The chemical problem here is to cover a surface that is greasy and charged at once. The target, ribosome-binding factor A from Synergistota, offers a helix with methionine, leucine and alanine set among acids and lysine, next to strands that mix aromatic and basic side chains.

Target sequence: MATYRIDRINKEFLRLISEMLQTRIKRAEAAEAVLTRVSVSRDLSYAKVFYTLIDQDGREKVQAVLDSAAGPLRSMLGKEMHLRTIPELHFCYDDSENKARAMDELLDRVAELDARQKAERDARQ

Starting minibinder: SIMEEIKQALIEFLEANGPEDRLIKIIKRLKRINPKLYEDLMKILEEAEGKYDDEVIERLIKKVRQ

In silico complex, binder last:
């Protein structure tokens, strides 16, 4: 049996799960989720499937629908892929880009303060 | 303090399960902007190593220091 690289597996899971959510899960809430990335554990026991929503209203309903679909989706994945172990799927709301933007804004402030201090030193000379 | 704000933002990003490569880029940006503040942050991260079950912190430190 061929061994898949984790990066390739992550990409294939993202593609397949996105497709199956659109075509096999006939709940309007599943269509509202936009999958952003998949992170499969090294031993393939567990996969985090990250998603966003354009509209945060109904987040609990979308989460519940995704959680209920996890078993059926795992079963469908087992039929599509040549893996020794098919991971358990866990759907996680992805807030990470908001947090990354907050960090970038802090670094913008650091850079601005440092540039101001340098300009003040240069002006004194 | 700006160091405490950066530390807290880092923790929140890790708790949000943020992509590792995004975080590495941010920390390397800090290194480029303010090397002293970067070294202070790295000392904090090294002191926190071993207090978490997640290997992400250890791997992060290795990749950032390369």
């Amino acid at each position: 049996m061929a061994t898949y690289r984790i990066d390739r597996i992550n990409k294939e899971f993202l593609r397949l799960i996105s497709e199956m959510l659109q075509t096999r899960i006939k709940r309007a809430e599943a269509a509202e989720a936009v999958l952003t990335r998949v992170s499969v554990s090294r031993d393939l026991s567990y996969a985090k499937v990250f998603y966003t929503l354009i509209d945060q209203d109904g987040r609990e309903k979308v989460q519940a629908v995704l959680d209920s679909a996890a078993g059926p989706l795992r079963s469908m994945l087992g039929k599509e892929m040549h893996l020794r172990t098919i991971p358990e799927l866990h759907f996680c709301y992805d807030d990470s880009e908001n947090k990354a933007r907050a960090m970038d804004e802090l670094l913008d402030r650091v850079a601005e303060l440092d540039a101001r201090q340098k300009a003040e030193r240069d002006a004194r000379q | 303090s700006i160091m405490e704000e950066i530390k807290q933002a880092l923790i929140e990003f890790l708790e949000a399960n943020g992509p590792e490569d995004r975080l590495i880029k941010i920390i390397k940006r800090l290194k480029r902007i303010n090397p002293k503040l970067y070294e202070d942050l790295m000392k904090i991260l090294e002191e926190a190593e071993g207090k978490y079950d997640d290997e992400v912190i250890e791997r992060l430190i290795k990749k950032v220091r390369q």

The binder starts with its first two helices against that target helix and the loop between them touching the strands. All structures and binding outcomes below are computational estimates, and none has been measured. Changes always refer to the binder, and each mutant is built on and compared with the working design, the best so far.

The predicted effect of N17I+R22I is that binding gets much weaker. Loop residue Asn17 normally lies on target Phe50 and hydrogen-bonds to Arg37 through the backbone, while Arg22 in helix 2 pairs with target Glu97 and Asp104. Isoleucine cannot make those salt bridges, but the mutant has no reliable pose to show which change matters.

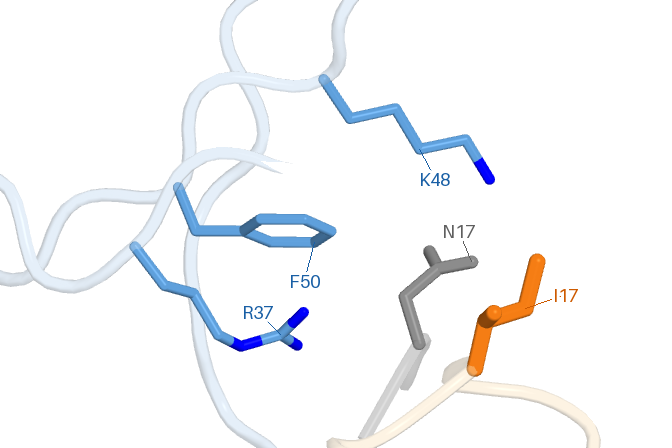
N17I overlaid on the earlier pose near target Arg37, Lys48 and Phe50, with the old side chain gray, the new one orange and target residues blue. These views use one predicted model apiece and draw its polar contacts as dashes; the description keeps to bonds found in a majority of the models.

With N17K+L30V, predicted binding comes out weaker than for the working design. Lys17 keeps the contacts of Asn17. In helix 2, however, Leu30 rests on target Leu107, whereas Val30 meets Val110 in a shifted pose. The shorter side chain may fit this hydrophobic stretch less well.

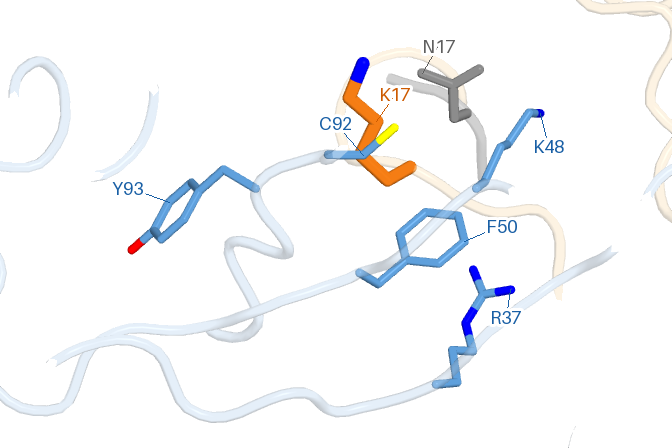
N17K with target Arg37, Lys48 and Phe50.

F13Y+P19D leaves predicted affinity about as is. In helix 1, Tyr13 covers target Ser96, Lys99 and Ala100 as phenylalanine does, but misses Met103. In the loop, Asp19 only grazes target Arg37, where proline sits snugly, so the opposite charges yield no salt bridge.

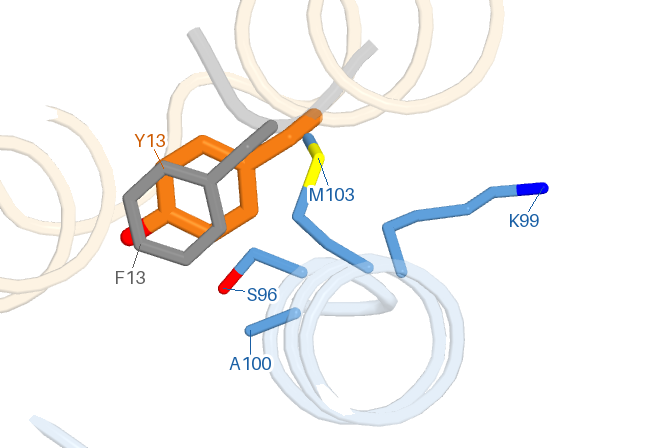
F13Y with target Ser96, Lys99, Ala100 and Met103.

The predicted effect of A9K+F13Y is that binding gets stronger. Ala9 in helix 1 touches only target Met103, while Lys9 also reaches Ala102, plausibly using its long hydrocarbon stem. Tyr13 keeps all the phenylalanine contacts, and binder Arg32 gains a salt bridge to target Asp114. The previous mutant hints that lysine matters more, without isolating it. This becomes the working design.

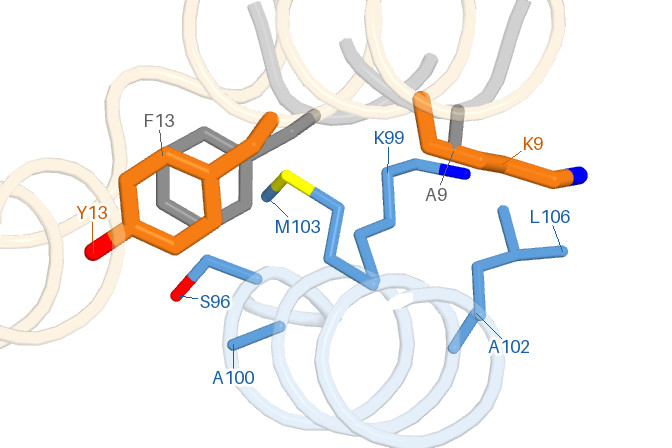
A9K+F13Y with target Ser96, Lys99, Ala100, Ala102, Met103 and Leu106.

With Y13W+R22Q, modelled binding comes out weaker. Tryptophan holds target Lys99 and Ala100 but loses Ser96 and Met103, so a bigger ring buys no extra coverage. Neutral Gln22 gives up the salt bridges to target Glu97 and Asp104. Either loss could explain the result.

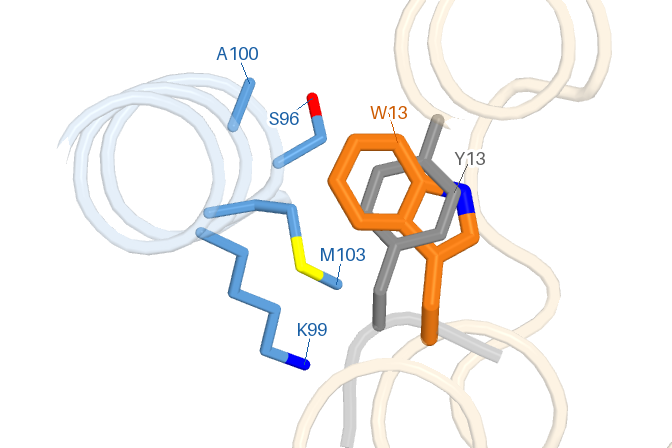
Y13W with target Ser96, Lys99, Ala100 and Met103.

L10K+I26R sharply weakens predicted affinity, and no dependable pose emerges. Leu10 in helix 1 and Ile26 in helix 2 both rest on target Met103, with Ile26 also covering Ala100. Burying positive charges there would probably cost too much lost hydration.

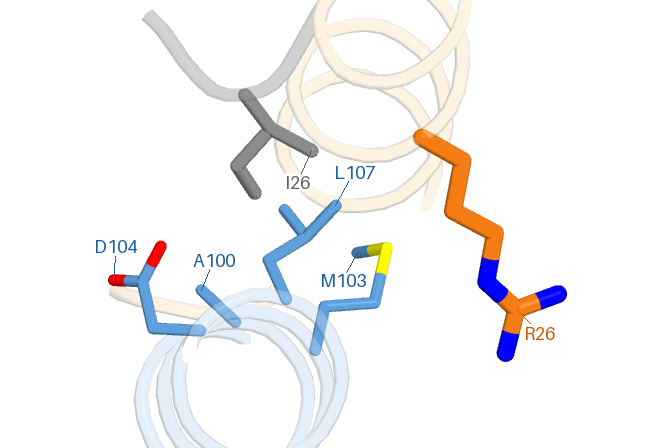
I26R overlaid on the earlier pose near target Ala100, Met103, Asp104 and Leu107.

The expected effect of R29W+D54I is that binding gets weaker. Arg29 in helix 2 pairs with target Asp104 and Asp108, and Asp54 in helix 4 with target Lys48. The binder shifts, with Trp29 meeting target Val110 and Asp114, and Ile54 lying on target Ser41, Tyr46 and Lys48. These new contacts apparently fail to repay the lost salt bridges and helix 1 packing.

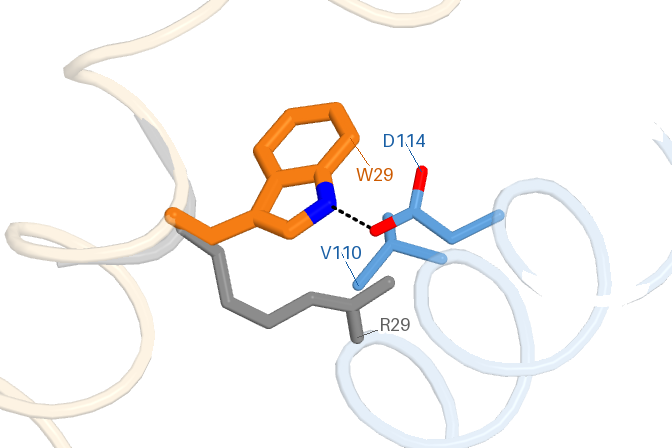
R29W with target Val110 and Asp114, the old binder overlaid on the new pose.

With E5I+L10E, binding is predicted to be far weaker, and the complex cannot be placed with confidence. Both sites are in helix 1, Glu5 against target Leu106 and Leu10 against Met103. Isoleucine should suit a leucine neighbor, so I suspect the charge at position 10.

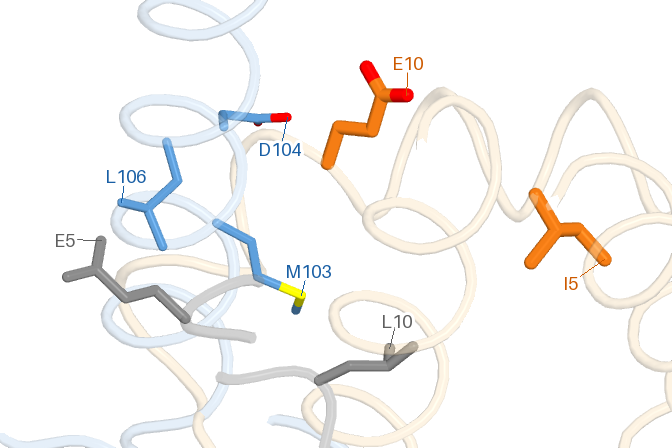
E5I+L10E overlaid on the earlier pose near target Met103, Asp104 and Leu106.

A16T+D53N makes little difference to predicted affinity. At the end of helix 1, threonine extends alanine's contact with target Ser96 to Asp95 and Lys99. Loop residue Asp53 only brushes target Arg42, and Asn53 has no lasting contact. Touching more residues evidently need not help.

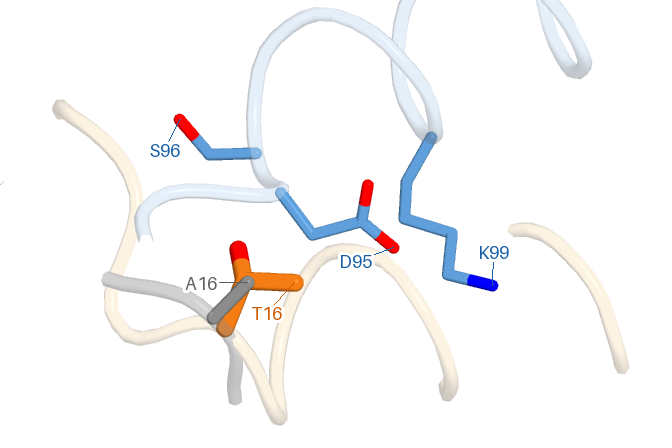
A16T with target Asp95, Ser96 and Lys99.

The computed effect of I6L+R29D is that binding gets neither stronger nor weaker. In helix 1, Leu6 adds target Met103 to isoleucine's contacts with Leu106 and Leu107. Asp29 abandons arginine's salt bridges and puts a like charge near target Asp104. Better packing may offset that, or those bridges may be worth less than they look.

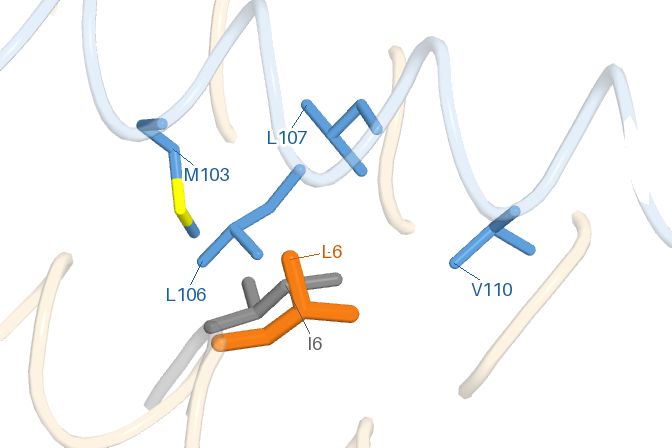
I6L with target Met103, Leu106, Leu107 and Val110.

With G18R+E49P, computed binding comes out weaker. Loop residue Gly18 hardly meets the target, whereas Arg18 lies on target Phe50 with its charge close to Arg37. Binder Lys9 and Tyr13 also lose target Met103. Repulsion or a strained loop could be responsible, as could proline's rigidity at position 49, though neither residue there makes steady contact.

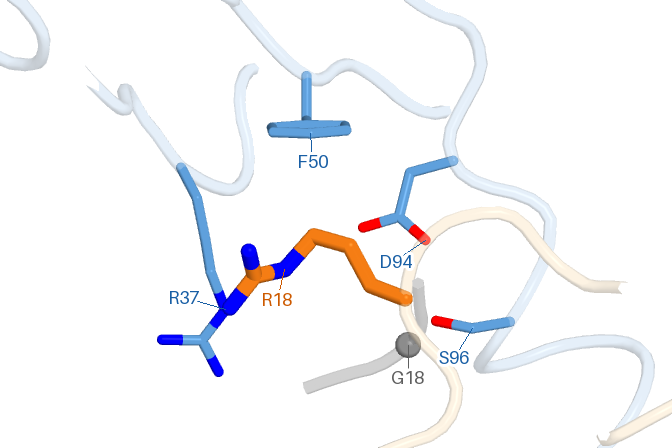
G18R with target Arg37, Phe50, Asp94 and Ser96.

G18D+E49L greatly weakens predicted affinity and leaves no trustworthy pose. Aspartate ought to complement target Arg37, so repulsion cannot explain both mutants at position 18. The loop may need glycine's backbone freedom, although both also remove binder Glu49, which could matter to the fold.

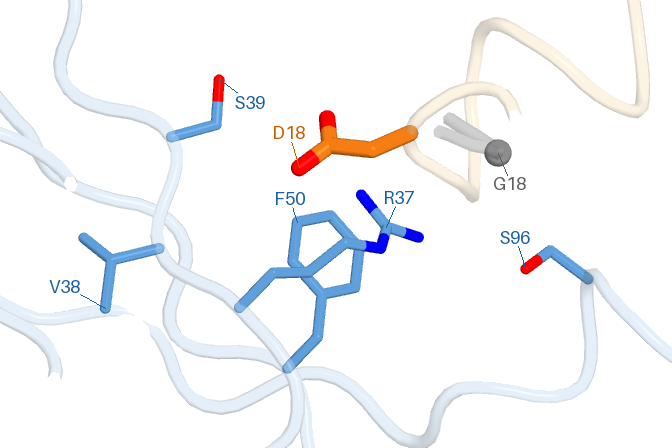
G18D overlaid on the earlier pose near target Arg37, Ser39, Phe50 and Ser96.

The expected effect of E5I+L10M is that binding stays essentially unchanged. Ile5 still lies on target Leu106, and Met10 takes over leucine's contact with Met103. Since E5I is tolerated here, L10E looks like the cause of the earlier collapse, and position 10 appears to need a nonpolar side chain.

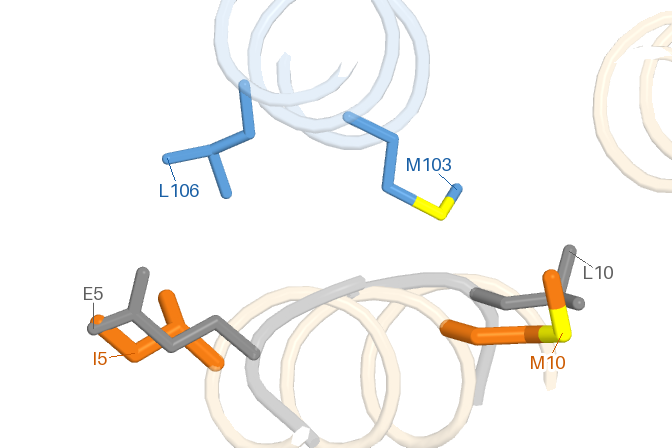
E5I+L10M with target Met103 and Leu106.

With A16S+K51Y, predicted binding comes out stronger than for the working design. Ser16 touches target Ser96 just as alanine does. In a binder loop, Lys51 scarcely reaches target Thr3 and Arg42, but Tyr51 settles against both. A flat ring plausibly suits arginine better than another positive charge, though the changes are not tested apart. Both are carried forward.

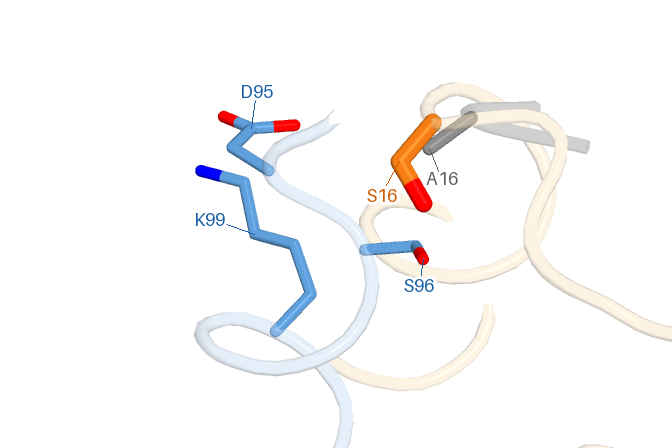
A16S with target Asp95, Ser96 and Lys99.

E12D+K62E leaves modelled affinity roughly where it is. In helix 1, Asp12 keeps both the charge of glutamate and its contact with target Lys99. Position 62 in helix 4 has no stable contact with either charge.

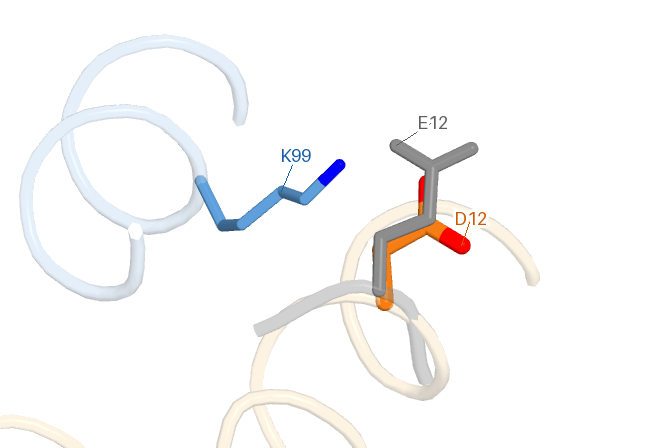
E12D with target Lys99.

The predicted effect of E12D+K28E is that binding stays about the same. The shorter acid now only skims target Lys99, while binder Asp53 gains contact with target Arg42. Position 28 in helix 2 stays clear of the target before and after.

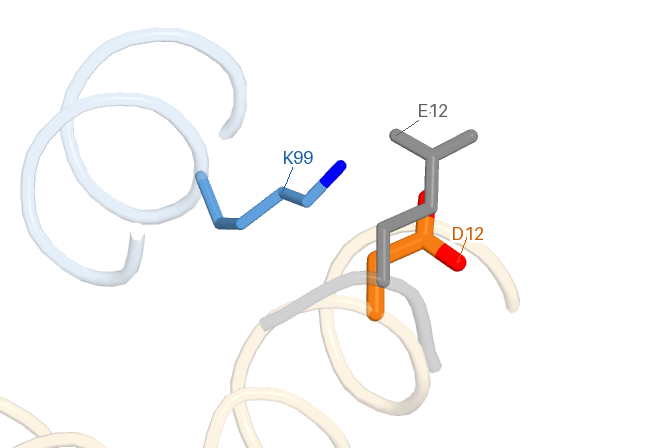
E12D with target Lys99.

With I2M+I33Y, predicted binding comes out about equal to the working design. Met2 in helix 1 reaches target Val110, which Ile2 only grazes. Tyr33 in helix 2 adds target Leu107 to isoleucine's contact with Val110. Extra bulk at this end seems acceptable but unrewarded.

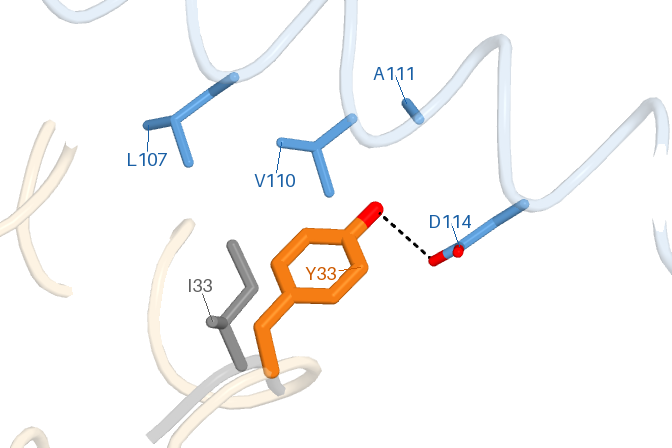
I33Y with target Leu107, Val110, Ala111 and Asp114.

E12D+E20K improves predicted affinity. Asp12 stays on target Lys99 and binder Asp53 gains target Arg42, while position 20 in helix 2 has no steady contact as either residue. The other E12D mutants point toward E20K, perhaps acting through longer-range electrostatics, but the contacts do not explain the gain. The working design takes both changes.

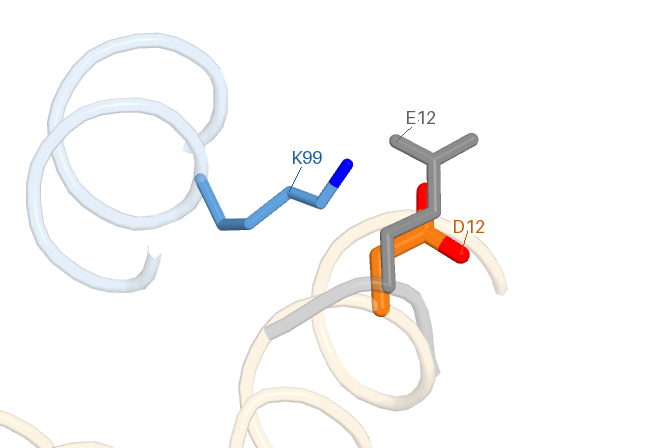
E12D with target Lys99.

The predicted effect of Y13F+Y51K is that binding gets much weaker. Both changes restore starting residues. Phe13 keeps tyrosine's contacts and adds target Met103, but Lys51 lets go of target Thr3 and Arg42. The pose shifts, and binder Ile6 and Leu10 come off target Met103. This fits an anchoring role for Tyr51, although the hydroxyl of Tyr13 may contribute too.

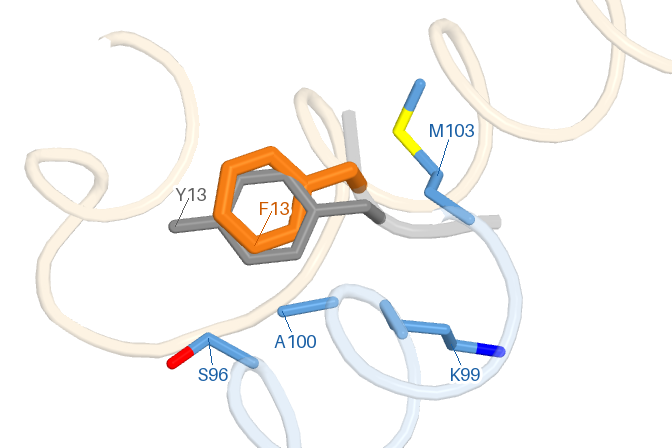
Y13F with target Ser96, Lys99, Ala100 and Met103, the old binder overlaid on the new pose.

The best design overall carries A9K+E12D+F13Y+A16S+E20K+K51Y. It has a confidently modelled interface and is predicted to bind far better than the start.

Final sequence: SIMEEIKQKLIDYLESNGPKDRLIKIIKRLKRINPKLYEDLMKILEEAEGYYDDEVIERLIKKVRQ

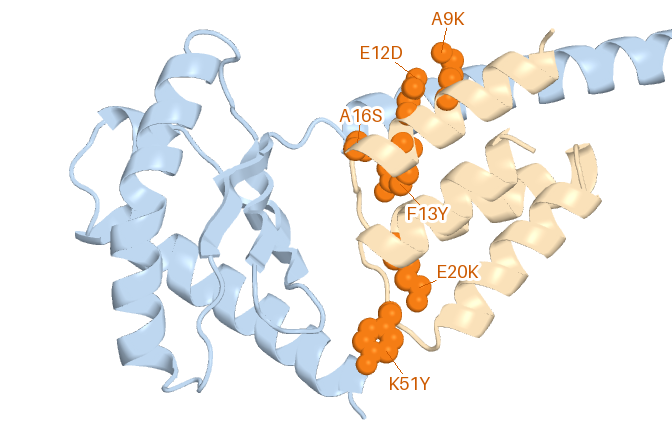
The whole final complex, with the target pale blue, the binder pale orange and side chains that differ from the start as orange spheres.

For this target, the predictions favor a nonpolar center, with binder positions 6, 10 and 26 covering target Ala100, Met103, Leu106 and Leu107, and leucine at 30 against Leu107. Beside that center they favor a long side chain such as lysine at binder position 9, and tyrosine at 13 over target Ser96, Lys99 and Ala100.

Around the edge, the favored arrangement has binder Arg22 pairing with target Glu97 and Asp104, binder Tyr51 on target Thr3 and Arg42, and binder Asp54 by target Lys48. Binder Asn17 and Gly18 are best kept in the loop by target Arg37 and Phe50, while Arg29 looks more negotiable. The predictions argue against charges in the center, especially at position 10, and against replacing Gly18, neutralizing Arg22 or putting tryptophan at 13 or 29. Every mutant pairs two changes, so each of these single-position preferences remains an inference.